Reshaping a nanobody against an RNA polymerase alpha subunit

The surface this nanobody covers is a stretch of loop and neighbouring helix, where greasy side chains lie among charged and polar ones. It belongs to the alpha subunit of DNA-directed RNA polymerase from Sphingobacterium, and the sequence used may be just one domain. All structures and binding effects here are inferred by computation, not observed in experiments.

The target sequence: MNPSEIISKLKELQARGEHMVSISELLDFIQRRNEELLYGVDLFNERFSLDPQLVTLLNDHGINTVGDLCSKSITDLLRIKSFGKRRGYQIYDFLRQFNLKLAP

The starting nanobody: QVQLVESGGGLVRTGGSLRLSCAASGSISGDSNFKWYRQAPGLQREWIATINSRGRVLYASSVEGRFTGSRENEETVYLYLNNLEPEDTAVYYCEVSFLYGAGRYWGQGTQVTVSS

Backbone model:
């Protein structure tokens, strides 16, 4: 999350005369911006610590971006040949770092 | 605004080789990935390779060992197609995408036809 984006949201609210904002509203804004920033990002990324063999497997099944990954449930992923519990844990750990989740 | 132009396609015999090029017309700022895809008539686009900003390449299982990707600079990548088979016949596309905000841009494609 880029701090300047949070500041911009707060300035927008201030310009509209809002002097109180709920913690829930601010958290929802932060989460939406986090998703907007990350969903288009390619899984083959030097800033990610994903195993290249795992990324290849996902790409072979049409899962190329963080957003593609988040659109899948763990059940969807476990249907992929060679995708077992260990790779499931790797995906959970990866998404948790960015406050993201697989689909239910 | 990024415009991509693929080139280097053509007709080759089975076992032949081609070099495809993808050039961006415009500034590529920030981290970017170039991807190669191909699409045969009536089929969905197939991911072939991804080349990151540092020139590292990830290959689809179907082409590993036969195709080689490389990145000349921030705006230009290549795909070397070796040991071509009729099943490699397709329009080959490149795409560029960015870490933050910039969206994804596609070229018009270049036709590769492999004859027996």
């Amino acid at each position: 999350m880029n701090p300047s984006e949070i500041i911009s949201k707060l300035k927008e609210l201030q310009a509209r005369g809002e002097h109180m904002v709920s913690i829930s509203e601010l958290l929802d804004f932060i989460q939406r911006r986090n998703e907007e920033l990350l969903y288009g990002v390619d899984l083959f990324n030097e800033r990610f610590s994903l195993d290249p063999q795992l990324v290849t497997l996902l790409n072979d099944h049409g899962i190329n971006t963080v957003g593609d990954l988040c659109s899948k449930s763990i059940t969807d992923l476990l249907r992929i040949k060679s995708f077992g519990k260990r790779r499931g844990y790797q995906i959970y750990d990866f998404l948790r770092q960015f406050n993201l989740k697989l689909a239910p | 605004q990024v415009q991509l132009v693929e080139s280097g396609g053509g007709l080759v015999r089975t076992g032949g080789s081609l070099r495809l090029s993808c050039a961006a017309s415009g500034s590529i700022s920030g981290d970017s990935n170039f991807k190669w895809y191909r699409q045969a008539p009536g089929l969905q686009r197939e991911w072939i390779a991804t080349i990151n900003s540092r020139g590292r390449v990830l290959y689809a299982s179907s082409v590993e060992g036969r195709f080689t990707g490389s990145r000349e600079n921030e705006e230009t990548v290549y795909l070397y197609l070796n040991n071509l088979e009729p099943e490699d016949t397709a329009v080959y596309y490149c795409e560029v995408s960015f870490l933050y905000g910039a969206g994804r841009y596609w070229g018009q494609g270049t036709q590769v036809t492999v004859s027996s």

Residues are numbered sequentially along each chain, without an antibody numbering scheme. At the start, the nanobody's CDR1 loop meets target D42, F44 and R47, its CDR2 gathers around F44 and E46, and its CDR3 touches R47. Each trial makes replacements in the working design, the best so far, and is judged against it.

The first trial, R56N in CDR2, is predicted to impair binding. The arginine lies against target F44 and forms a salt bridge with E46. Asparagine is shorter and neutral, so it probably cannot do both jobs, though the variant has no reliable pose to inspect.

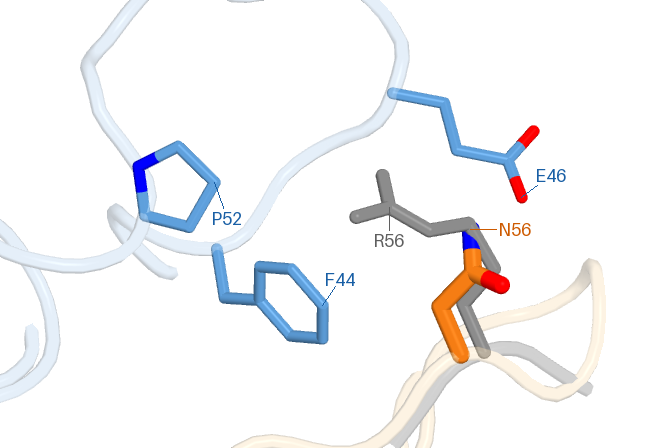
R56N near target F44, E46 and P52, with the old side chain gray, the new one orange and target residues blue. Dashes in these pictures mark polar contacts in a single prediction; the discussion ignores those that don't recur across predictions.

Pairing N33Y in CDR1 with R54A in CDR2 is expected to hurt badly. N33 hydrogen-bonds to target D42 and the backbone of F44, while R54 makes a salt bridge with E46. Tyrosine may crowd the loop and alanine gives up the charge, but the model cannot place this variant confidently, and either could be responsible.

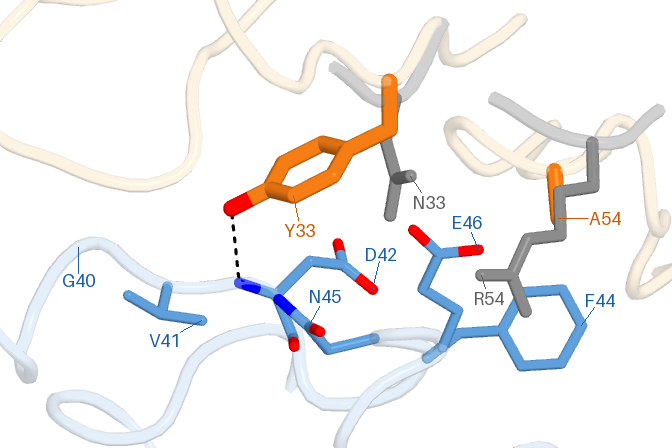
N33Y and R54A beside target D42, F44 and E46.

L58Y, in CDR2, comes out far behind in the prediction. The leucine nestles among target F44, V55 and T56, and with tyrosine no convincing complex emerges. The space probably suits a compact hydrophobic group better than a long ring.

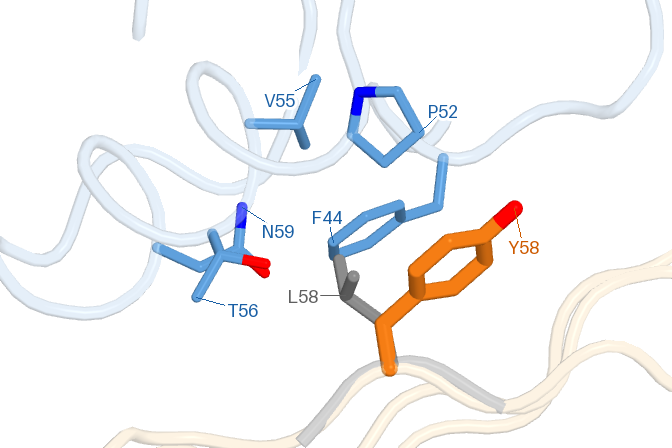
L58Y among target F44, V55 and T56.

With L99M in CDR3, predicted binding is about unchanged. Leucine rests against target R47, whereas the flexible methionine reaches V41, N45 and F48. This looks like an even trade, and the working design keeps leucine.

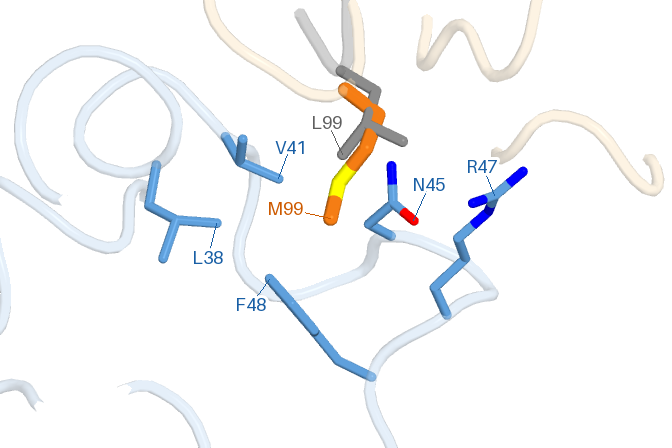
L99M with target V41, N45, R47 and F48.

N52R in CDR2, together with L99G, is expected to reduce affinity sharply. N52 sits against target F44 and hydrogen-bonds to E46, a place where arginine may be too long, and glycine removes the side chain that meets R47. The pose is uncertain, and the two effects cannot be separated.

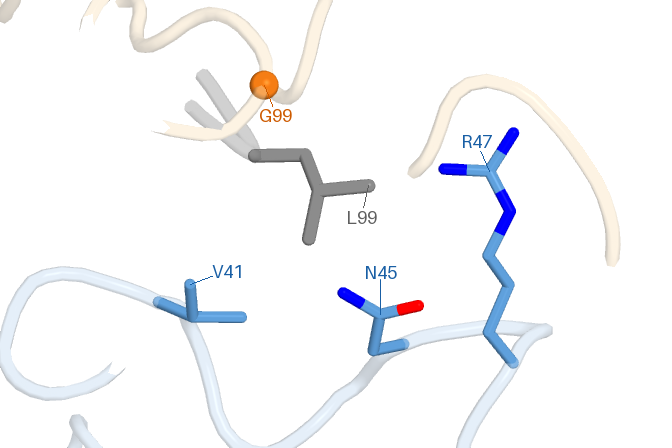
L99G, overlaid on the earlier pose, near target V41, N45 and R47.

R104N in CDR3 is predicted to make little difference. The arginine only grazes target T65, and asparagine finds no lasting partner. There seems to be little to lose here, and R104 stays.

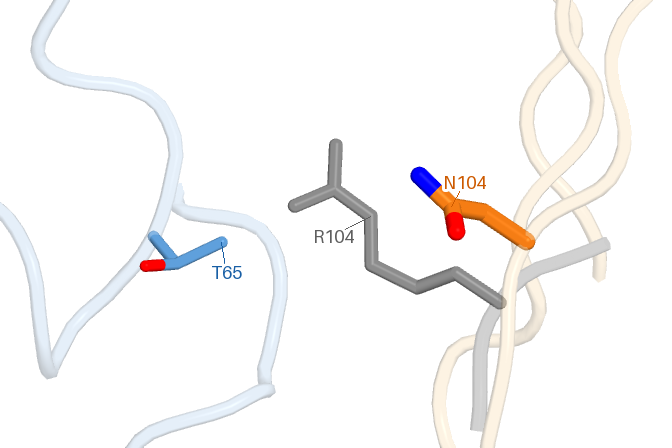
R104N next to target T65.

On its own, N52Y is predicted to impair binding severely. The small amide fits against target F44 while bonding to E46, and the tyrosine variant has no dependable pose. A ring is probably too bulky so close to the target's loop.

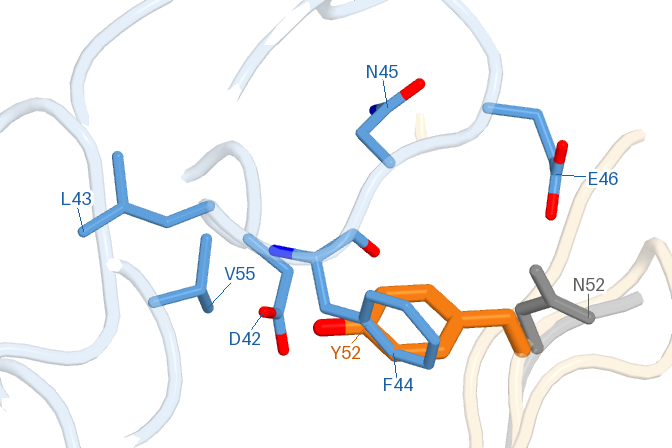
N52Y, overlaid on the earlier pose, beside target F44, N45 and E46.

R56W falls far behind in the prediction, again without a trustworthy pose. Tryptophan could in principle stack on target F44, but it cannot replace the salt bridge to E46. Taken with the asparagine result, this suggests the position needs both reach and positive charge.

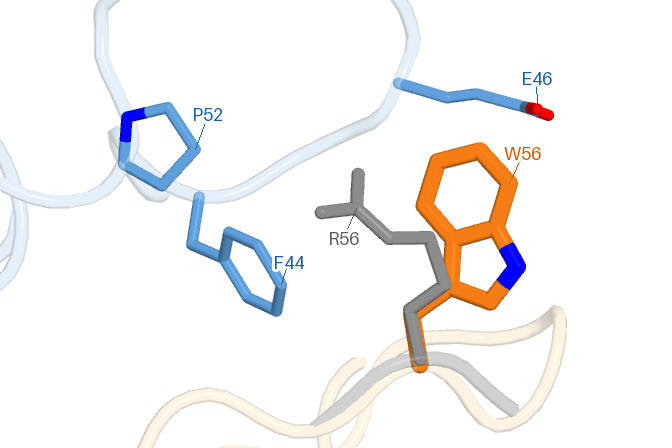
R56W near target F44, E46 and P52.

The combination of R56K and L99R is expected to hurt a great deal. Lysine keeps the charge facing target E46 but lacks arginine's flat end to lay against F44, while the new arginine could repel target R47. No clear pose results, so neither explanation is established.

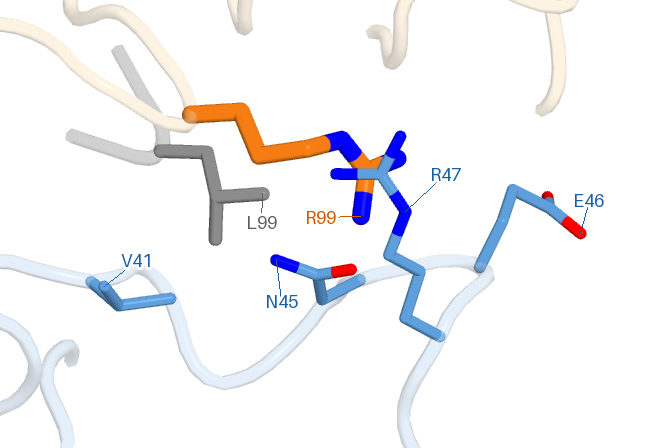
L99R, overlaid on the earlier pose, near target V41, E46 and R47.

R54K with L99W is predicted to improve binding greatly. K54 still touches target E46, though the salt bridge is gone. Where leucine met only R47, W99 spreads across target L38, V41, R47, F48 and F98. Binder K35 also gains contact with target N64, and binder Y100 with M1. A broad ring covering a hydrophobic patch is a plausible explanation, but neither replacement is tested alone. Both enter the working design.

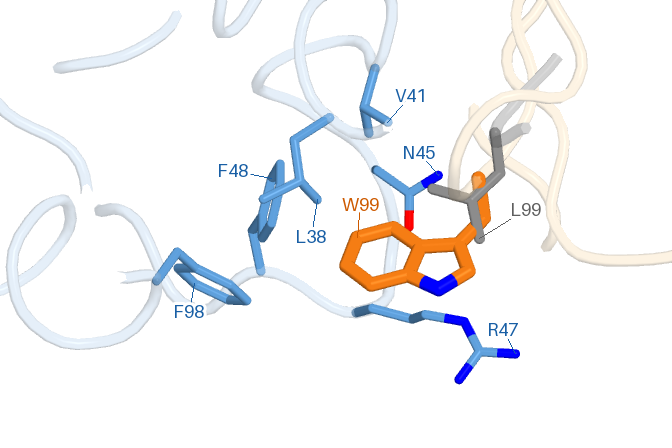
L99W among target L38, V41, R47, F48 and F98.

Y59V in CDR2 comes out ahead in the prediction and is carried forward. Tyrosine and valine both merely brush target T56, and binder N52 loses its hydrogen bond to E46. The contacts do not explain the gain.

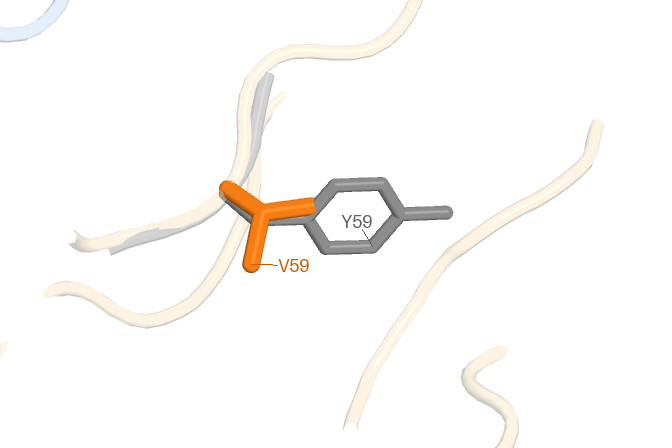
Y59V, with no target residue close enough to be drawn.

Y100L in CDR3 is expected to reduce affinity greatly. The tyrosine lies on target L37 and L38 and hydrogen-bonds to N34. With leucine the nanobody adopts a different pose, in which this residue makes a backbone hydrogen bond with target H61. The tyrosine may help hold the original orientation.

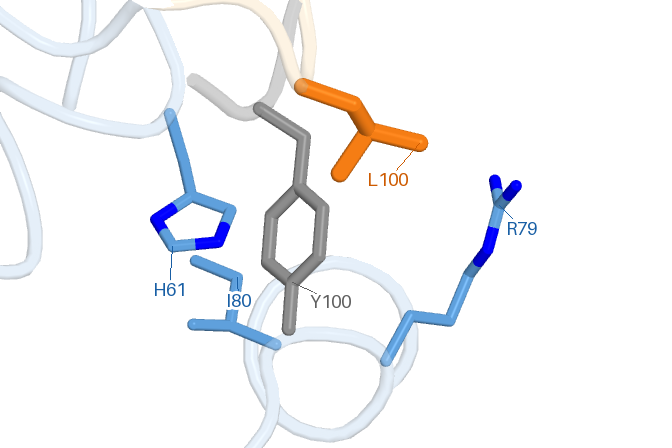
Y100L near target H61, R79 and I80, with the old binder overlaid on the new pose.

Predicted affinity holds roughly steady with V57T in CDR2. The two side chains are similar in shape and both only skim target F44, so the added hydroxyl apparently has little to do. Valine remains.

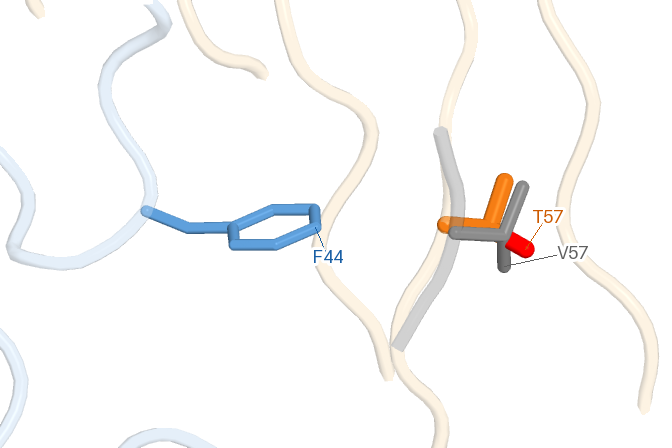
V57T beside target F44.

Y100F is predicted to impair binding. Removing the hydroxyl costs the hydrogen bond to target N34, and the ring keeps L37 but loses L38. Binder N52 regains its bond to E46, evidently without making up the difference. A ring alone seems insufficient here.

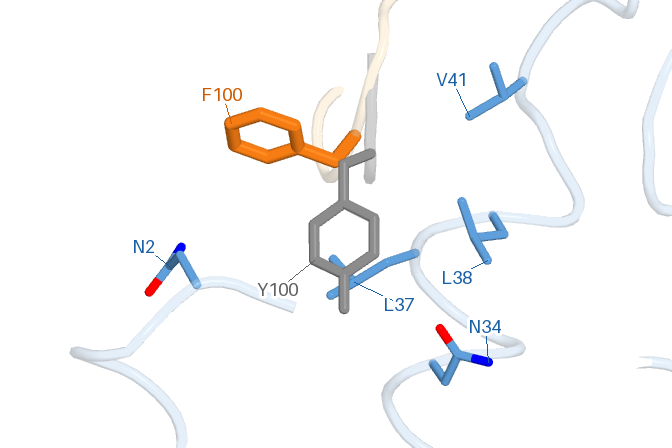
Y100F with target N34, L37 and L38.

N33T is expected to enhance affinity, and it joins the working design. Threonine stays against target D42 but gives up asparagine's hydrogen bond to the F44 backbone, while binder N52 recovers its bond to E46. The compact side chain may let the neighbouring loops settle better, although that same recovery did not rescue Y100F.

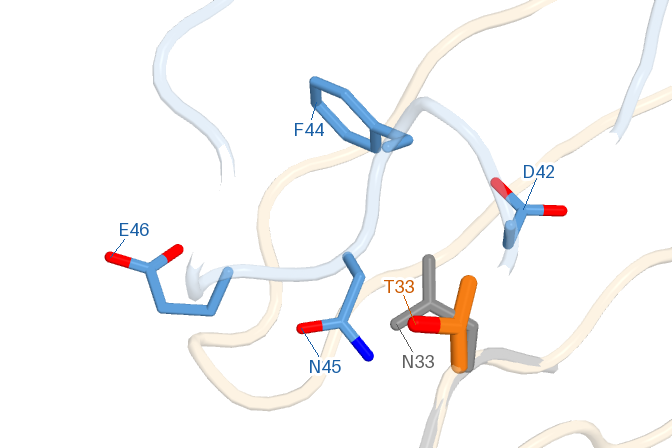
N33T near target D42, F44 and E46.

Together, Y100D and R104Q come out behind in the prediction. Y100 here contacts target M1, N34, L37 and L38, whereas aspartate scarcely reaches L37. Glutamine loosens R104's contact with target G40 and T65. Backbone hydrogen bonds from binder D31 to N45 and binder G101 to L37 also disappear, as does a close approach of like charges between binder E95 and target D42. A short acid seems ill suited to the leucines, but the blame may be shared.

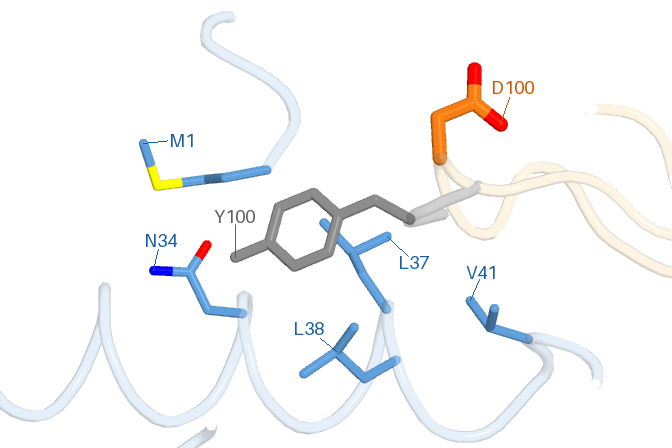
Y100D near target M1, N34, L37 and L38.

Y100K leaves predicted binding much the same and is not adopted. Lysine loses the links to target M1 and N34 but still covers L37 and L38, and binder W99 picks up N45. The N34 hydrogen bond therefore looks dispensable. Lying across both leucines may matter more, something tyrosine and lysine manage and the other variants do not.

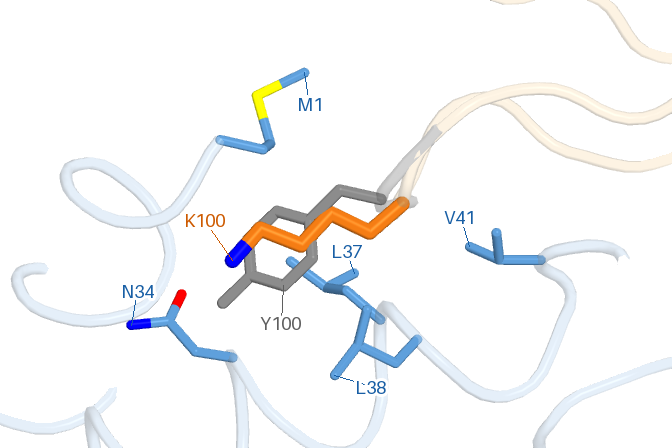
Y100K with target M1, N34, L37 and L38.

D31Y in CDR1, combined with N52H, is expected to hurt heavily. D31 forms a salt bridge with target R47, and N52 hydrogen-bonds to E46 and the F44 backbone. Tyrosine removes the charge and histidine may crowd the loop, but the variant cannot be placed with confidence and the cause stays open.

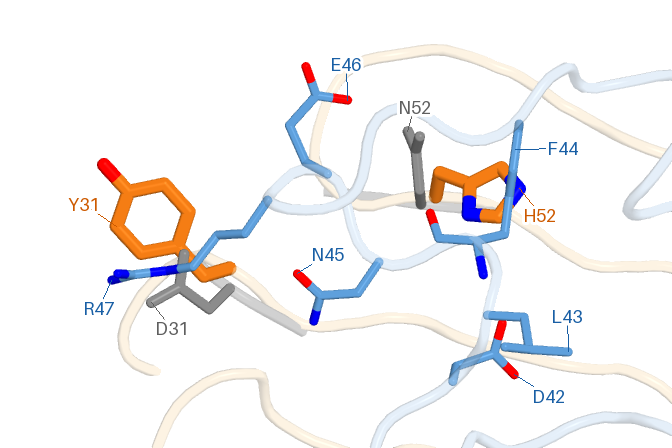
N52H and D31Y, overlaid on the earlier pose, near target F44, E46 and R47.

The best design overall carries N33T, R54K, Y59V and L99W. It comes out far ahead of the start in the prediction, with a confidently modelled interface.

Its sequence: QVQLVESGGGLVRTGGSLRLSCAASGSISGDSTFKWYRQAPGLQREWIATINSKGRVLVASSVEGRFTGSRENEETVYLYLNNLEPEDTAVYYCEVSFWYGAGRYWGQGTQVTVSS

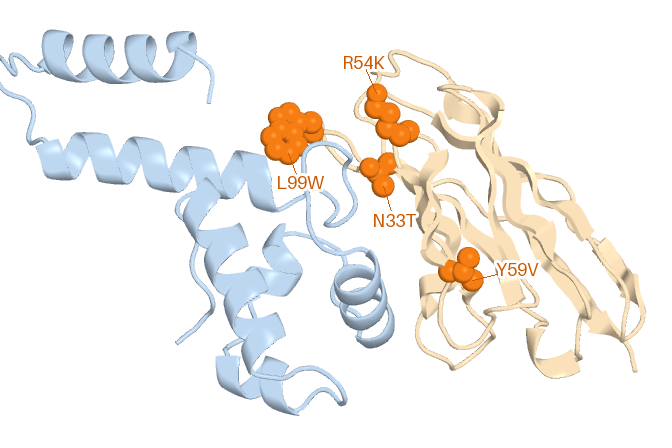
The whole final complex, with the target pale blue, the binder pale orange and side chains that differ from the start as orange spheres.

The predictions favor a binder that surrounds target F44 closely and answers the charges nearby. That means a small amide at binder position 52, arginine at 56 to span F44 and E46, and a compact hydrophobe such as leucine at 58. Threonine is preferred at 33, against D42. Binder D31 pairs with R47 and K35 with D42, though neither is tested in isolation.

In CDR3, the predictions favor tryptophan at 99 over the target's L38, V41, R47 and F48, a preference seen only alongside lysine at 54. Position 100 wants a side chain long enough to cover L37 and L38, with tyrosine and lysine about equal. Valine at 59 is favored for unclear reasons, while 57 and 104 tolerate the single replacements tried. What the predictions advise against is an aromatic ring at 52, 56 or 58, losing the charge at 56, and leucine, phenylalanine or probably aspartate at 100.